Engineer: The surface this nanobody covers on TusB, a protein from Vibrionaceae, is a loop with neighbouring helices and a strand, where hydrophobic side chains lie among acidic ones.

The target sequence is: MLHIVKSLNKLDLALQYRLNGDDILLVESATYAGNPKYYRHALLKRVLDNVFLLEEDVIARGILNLISDHISLISFDDFVELTAKHAQSISW

The starting nanobody is: EVQLVESGGGLVQAGGSLGLSCSASGLSPPFRLMGWYRQAPGKQREFVARISLFGSTDYADTVKGRFTISRDNAKNTVYLQMNSLKPEDTAVYYCSSSRSVYDEYWGQGTLVTVSS

Predicted structure:
């Protein structure tokens, strides 16, 4: 399952419902969670291989310089590929 | 500092095979896009192959069917298996990698020489 997280206040809940093999895509304001200075950033550390940030949103918000080197950025084209990988998607 | 290190280059007879690898170090991101370019003496650098984070591949028409790109995301390593090599494949092969549209990294290159 793909979890599409749109806001920071839903990240904790999405992580609680995540099963092994699920991917998490952070979009819109939730992309700020990729910043190591975000106080809940540590929630991502055990799932880093499955967490992705939409590059277009990161760039549009001007935060590219702030994003951890350990978190993958993906384009809209990669997003299409990621949704095709999973049978279902859920938005948060 | 991100560093890309190519290996596997050398001299090979036409019709032979050679495997290249490229390891990325200095940062621990899964690079979004990894690929290979090559430059023969007196020519412009040209695209050879690339592979997305999720495994989608793209090849130059001149190598399609002979070369295979693959990657190991756990090791941040990209591979190029080159089969049915021709003298025209003689070039310095460069590894490339990017995390974003603004971040592109290049290796120093490894020489592949294909003798007739």

Analyst: Every structure and effect we discuss is a prediction, with no binding measurements behind it. Numbering runs sequentially along each chain, without an antibody scheme. Edited residues are always the binder's, and their contact partners are the target's.

Engineer: What does Phe54His/Val101His do? Phe54 in CDR2 lies against the target's Phe52, Ile74, Asp78, Glu81 and Leu82, while Val101 in CDR3 touches Glu55 and hydrogen-bonds to it through its backbone.

Analyst: Predicted affinity is lower, and the mutant cannot be placed reliably. Polar histidines may be poor substitutes for these hydrophobic side chains, but either edit could be responsible.

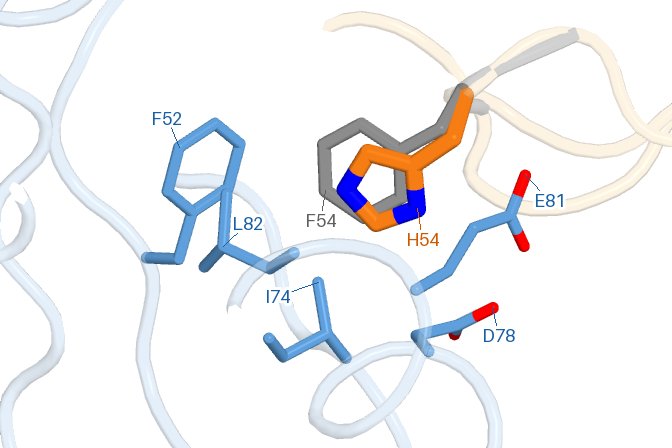
Phe54His, overlaid on the earlier pose, with the old side chain gray, the new one orange, and target Phe52, Ile74, Asp78, Glu81 and Leu82 blue. Only one of the repeated predictions is pictured each time, with dashes for its possible hydrogen bonds; the description keeps to bonds found in a majority of the models.

Engineer: And Leu27Arg in CDR1, where the leucine rests on Asp69?

Analyst: It is predicted to be neutral. Arg27 touches His70 instead. The binder's Arg32 gains a salt bridge to Glu55 but loses its packing against Asp78, and its Arg99 leaves Leu73, so the changes may cancel.

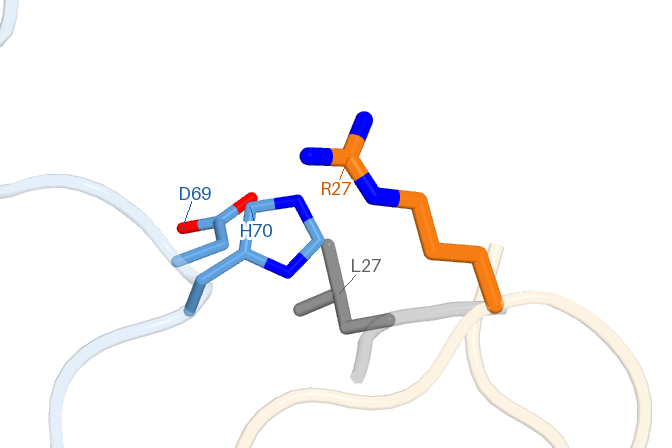
Leu27Arg beside target Asp69 and His70.

Engineer: Leu53 in CDR2 leans on the target's Phe52. How does Leu53Ile fare?

Analyst: It is predicted to bind better and becomes the working design. Ile53 only grazes Phe52, Ser72, Ile74 and Asp78, and the binder's Arg32 loses its salt bridge to Asp78, so the contacts don't explain the gain.

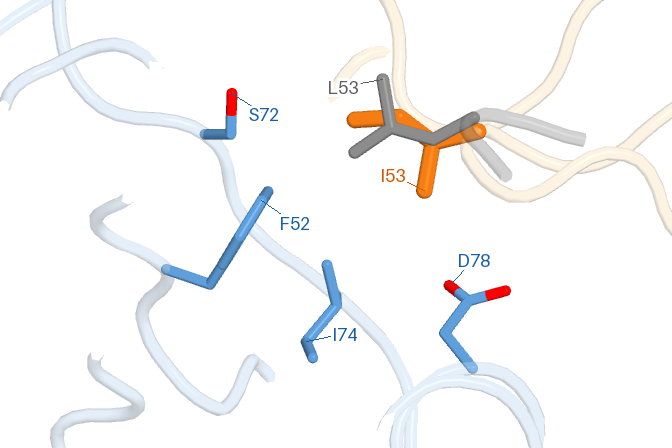
Leu53Ile with target Phe52, Ser72, Ile74 and Asp78.

Engineer: What about Phe54Trp, which enlarges the ring sitting on the patch around Phe52, Ile74 and Leu82?

Analyst: The modelled interaction gets much weaker, with no dependable binding arrangement. The patch probably has too little room for an indole.

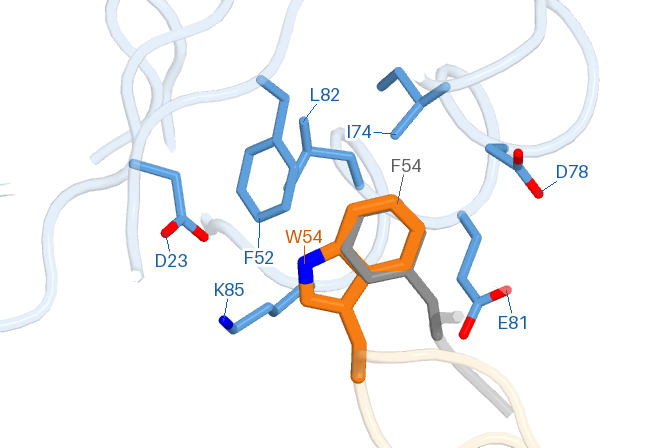
Phe54Trp among target residues including Phe52, Ile74, Glu81 and Leu82.

Engineer: Take Ser56Arg/Tyr102Phe. The backbone of Ser56 in CDR2 hydrogen-bonds to Glu81, and Tyr102 in CDR3 covers Ile59 and Leu64.

Analyst: Predicted affinity is about the same. Arg56 rests against Glu81 without the hydrogen bond, and Phe102 keeps the hydrophobic contacts, suggesting that the tyrosine hydroxyl is dispensable.

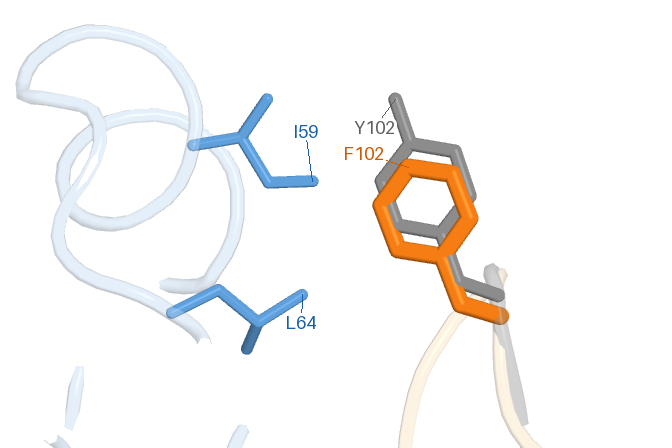
Tyr102Phe beside target Ile59 and Leu64.

Engineer: Suppose Tyr102Met replaces that ring on Ile59 and Leu64 with a flexible chain?

Analyst: That is predicted to be neutral. Met102 keeps only the Leu64 contact, so a hydrophobic side chain may suffice without being aromatic.

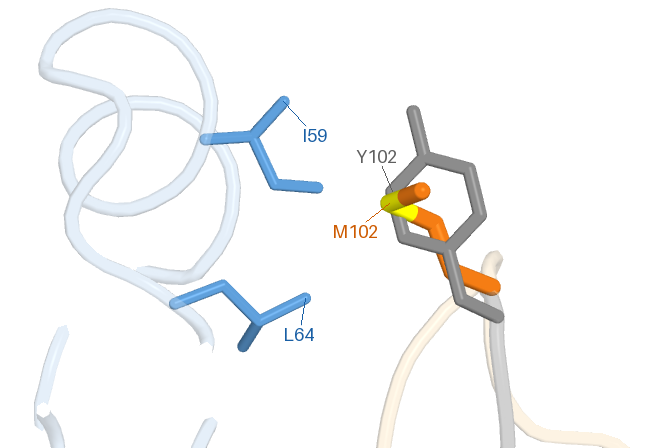
Tyr102Met with target Ile59 and Leu64.

Engineer: How about Pro29Ile/Ser56Val? In the working design, Pro29 in CDR1 lies along Asp69, His70, Ile71 and Ser72, and Ser56 has its backbone bond to Glu81.

Analyst: This mutant is predicted to bind far more weakly, and its position on the target is uncertain. Both new side chains branch near the backbone and could distort their loops, though their effects can't be separated.

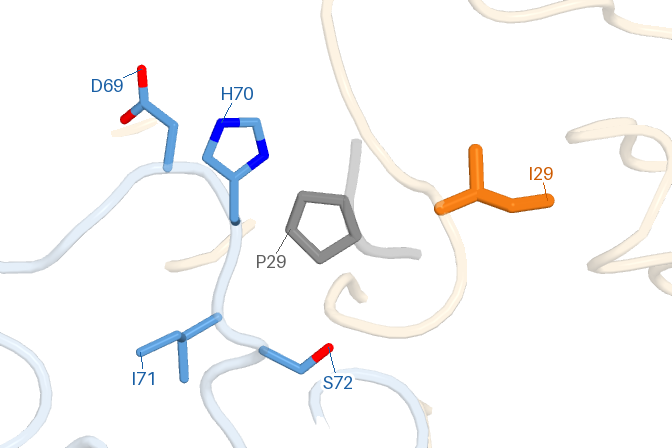
Pro29Ile, overlaid on the earlier pose, beside target Asp69, His70, Ile71 and Ser72.

Engineer: And Ser56His alone, at that same bond to Glu81?

Analyst: It is predicted to be deleterious, and no clear pose emerges. Size alone seems an unlikely cause, since arginine is tolerated alongside Tyr102Phe. A rigid ring close to the backbone may be harder to accommodate.

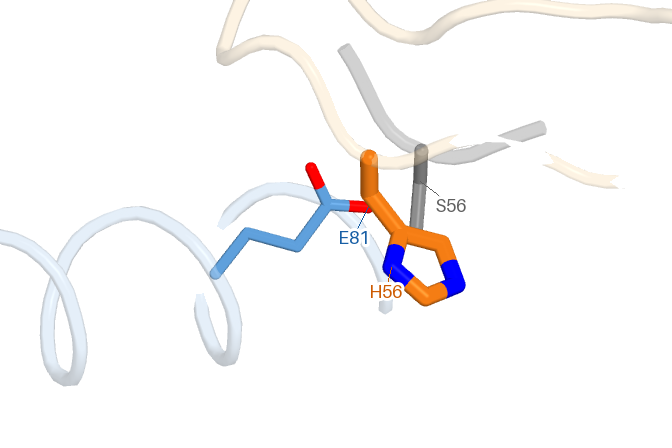
Ser56His next to target Glu81.

Engineer: What happens with Ile53Leu/Arg99Lys? Ile53 skims Phe52, Ser72, Ile74 and Asp78. Arg99 in CDR3 hydrogen-bonds to the Ser68 backbone, forms a salt bridge with Asp69 and touches Leu73.

Analyst: The modelled interaction gets weaker, leaving no trustworthy contacts to inspect. Reversing the favourable Leu53Ile could account for that, so lysine's own effect is unclear.

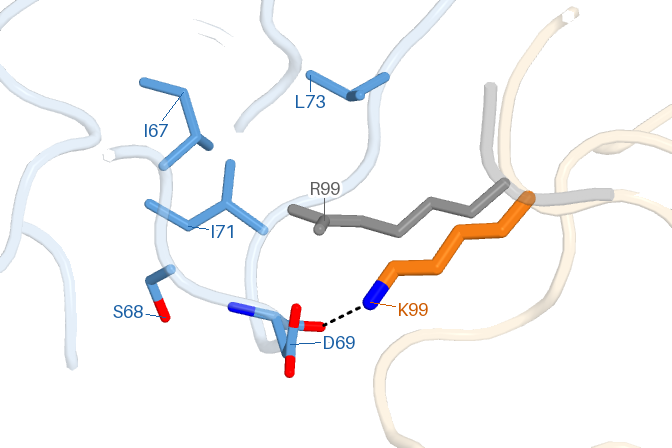
Arg99Lys with target Ile67, Ser68, Asp69, Ile71 and Leu73.

Engineer: Ser28 in CDR1 touches His70 and hydrogen-bonds to it. What does Ser28Asn do?

Analyst: Predicted affinity hardly moves. Asn28 stays against His70 without the hydrogen bond, while the binder's Arg32 regains its salt bridge to Asp78, perhaps compensating.

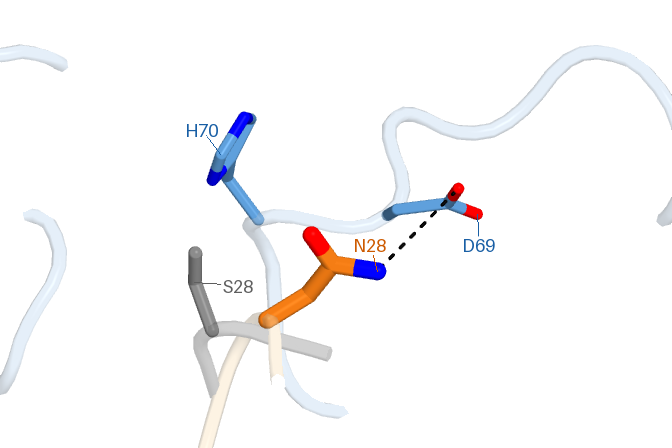
Ser28Asn near target Asp69 and His70.

Engineer: Ser56Asp/Tyr102Glu changes the serine bonded to Glu81 and the tyrosine on Ile59 and Leu64. What follows?

Analyst: It is predicted to bind worse, without a well-defined placement. Asp56 might repel Glu81, and Glu102 would bring charge onto a hydrophobic surface. Either could be costly.

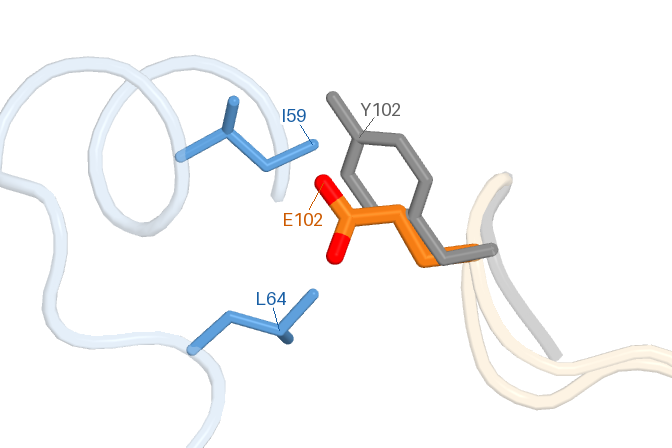
Tyr102Glu beside target Ile59 and Leu64.

Engineer: And Pro30Tyr/Phe54Leu? Pro30 in CDR1 just brushes Ser72, while Phe54 occupies the patch around Phe52, Ile74 and Leu82.

Analyst: Predicted affinity is lower, and the binding geometry is unresolved. Leucine may cover the patch less fully, or losing the proline may loosen CDR1.

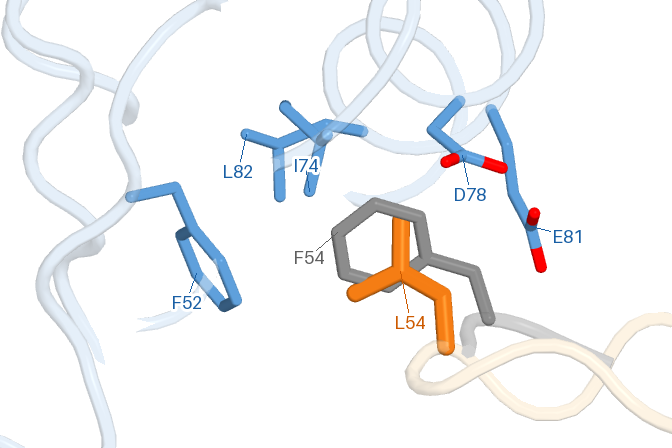
Phe54Leu among target Phe52, Ile74, Asp78, Glu81 and Leu82.

Engineer: What about Arg99Gly, at the arginine that reaches Ser68, Asp69 and Leu73?

Analyst: It is predicted to be strongly deleterious, with no reliable pose. Glycine has no side chain to make those contacts and may also leave CDR3 too flexible.

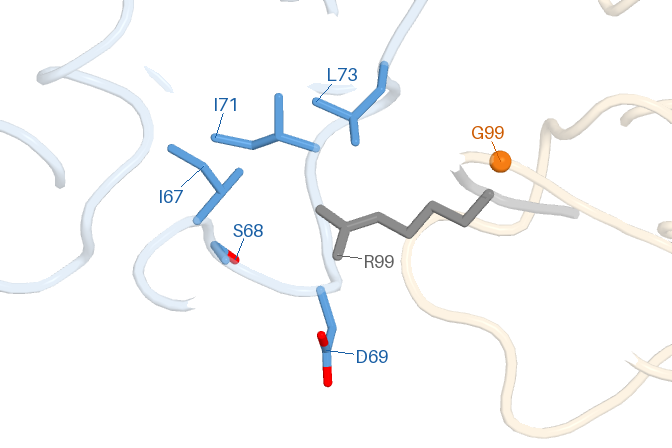
Arg99Gly, overlaid on the earlier pose, with target residues including Ser68, Asp69 and Leu73.

Engineer: The binder's Ser52 in CDR2 hydrogen-bonds to Glu81. How does Ser52Gly compare?

Analyst: The modelled interaction is about as strong. Gly52 makes no lasting contact, and the binder's Ser56 swaps its backbone bond to Glu81 for a side-chain one, which may compensate. The working design still carries only Leu53Ile.

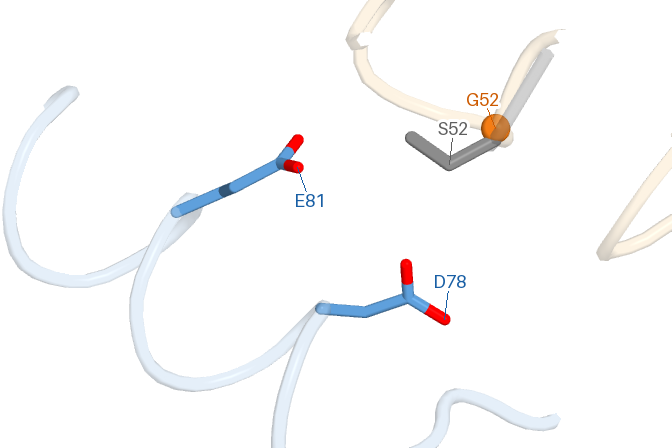
Ser52Gly near target Asp78 and Glu81.

Engineer: Consider Leu27Arg/Pro29Ala. Leu27 rests on Asp69, and Pro29 lies along the loop from Asp69 to Ser72.

Analyst: This mutant is predicted to bind far more tightly and becomes the working design. Arg27 hydrogen-bonds to the Ile71 backbone. Ala29 touches His70 and Ile71 and forms a backbone-to-backbone hydrogen bond with Asp69. Elsewhere in the binder, the Pro30 backbone bonds to Ser72, Ile53 settles against Ile74, and Arg99 trades Ser68 and Asp69 for a bond to the Leu64 backbone.

Alanine has the backbone NH that proline lacks, which may let CDR1 pair with the target loop. Leu27Arg alone is neutral in the starting design, which hints at Pro29Ala, but the edits may depend on each other.

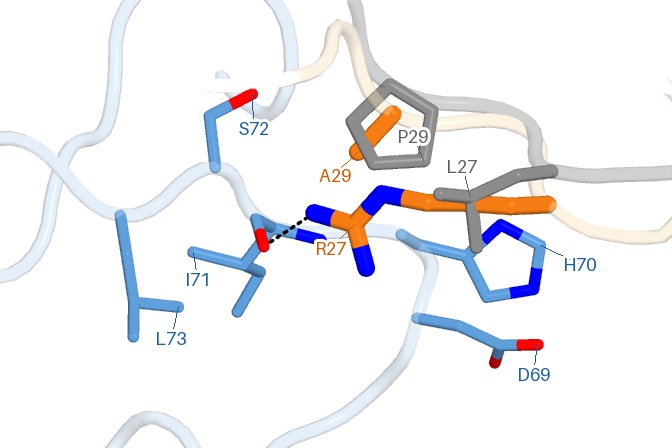
Pro29Ala and Leu27Arg along target Asp69, His70, Ile71, Ser72 and Leu73.

Engineer: What does Pro30Thr/Asp103Gly do? Pro30 now has that backbone bond to Ser72, and Asp103 in CDR3 only grazes Leu64.

Analyst: Predicted affinity is much lower. Thr30 merely brushes Ser72, and Gly103 has no stable partner. The binder's Arg27 loses its bond to Ile71, and its Arg99 returns from Leu64 to Ser68 and Asp69. Either edit might loosen a loop that supports the new arrangement.

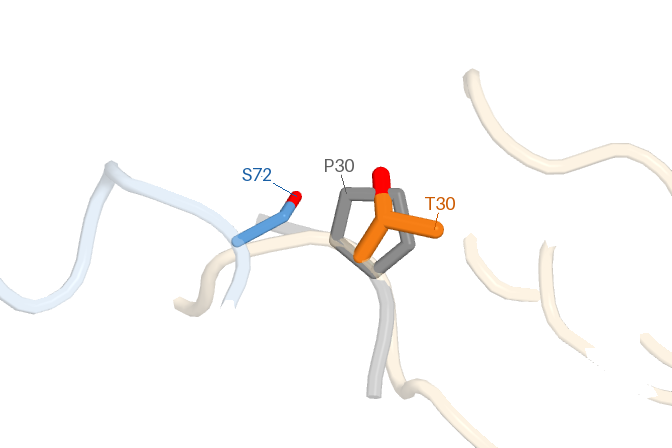
Pro30Thr beside target Ser72.

Engineer: And Arg32Lys in CDR1? The arginine currently forms a salt bridge with Glu55 and lies against Leu73 and Ile74.

Analyst: It is predicted to be beneficial and joins the working design. Lys32 keeps those contacts and also packs against Glu55, so its slimmer tip may fit better while supplying the same charge.

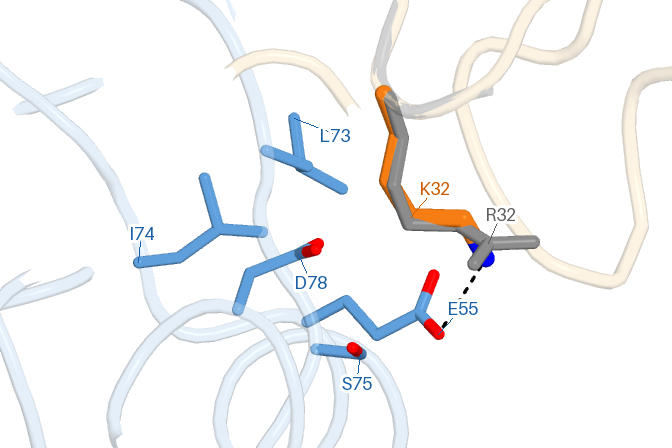
Arg32Lys with target residues including Glu55, Leu73 and Ile74.

Engineer: How does Ile53Leu/Phe54Ile fare? Both old residues touch Phe52 and Ile74, and Phe54 also reaches Asp78, Glu81 and Leu82.

Analyst: The modelled interaction gets far weaker. Leu53 keeps only Phe52, and Ile54 only Asp78 and Glu81. In the binder, Ser52 switches from Glu81 to Asp78, Arg27 loses its Ile71 bond, and Arg99 gains a bond to the Ile67 backbone but stops packing against Leu64. Lost hydrophobic coverage is a likely cause, though neither edit is isolated.

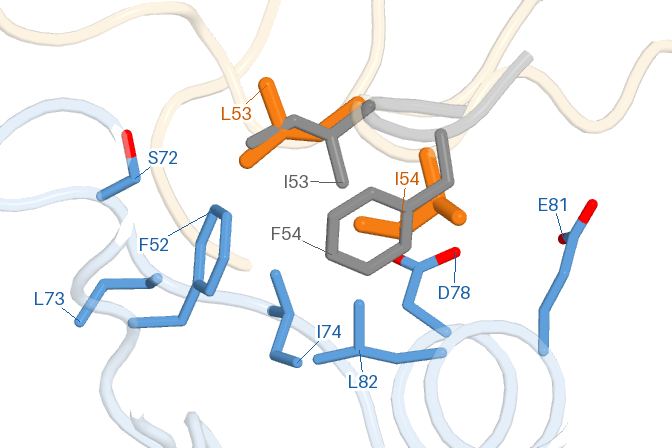
Phe54Ile and Ile53Leu among target residues including Phe52, Ile74, Asp78, Glu81 and Leu82.

Engineer: Which design comes out best overall?

Analyst: The one carrying Leu27Arg/Pro29Ala/Arg32Lys/Leu53Ile. It is predicted to bind far better than the start, with a confidently modelled interface.

Its sequence is: EVQLVESGGGLVQAGGSLGLSCSASGRSAPFKLMGWYRQAPGKQREFVARISIFGSTDYADTVKGRFTISRDNAKNTVYLQMNSLKPEDTAVYYCSSSRSVYDEYWGQGTLVTVSS

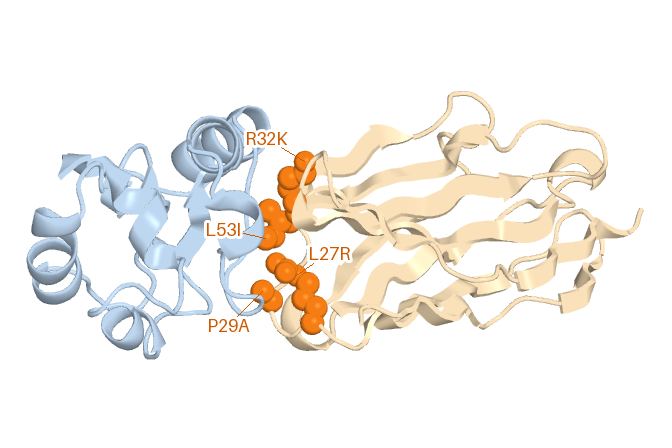
The whole final complex, with the target pale blue, the binder pale orange and side chains that differ from the start as orange spheres.

Engineer: So what does this target want from a binder?

Analyst: The predictions favour phenylalanine at binder position 54 and isoleucine at 53, together covering the target's Phe52, Ile74 and Leu82. In CDR1, they favour Arg27 and Ala29 with Pro30 retained, hydrogen-bonding along the target loop from Asp69 to Ser72, and lysine at 32 pairing with Glu55. In CDR3, they favour arginine at 99 and a largely hydrophobic side chain at 102, both against the target's Leu64. The side-chain hydrogen bonds of the binder's Ser28 and Ser52 each appear dispensable.

They argue against tryptophan at 54, histidine at 56 and glycine at 99. Other replacements for Phe54, and acids facing the target's Glu81 or its Ile59 and Leu64 patch, also look unfavourable, though that evidence comes only from paired edits.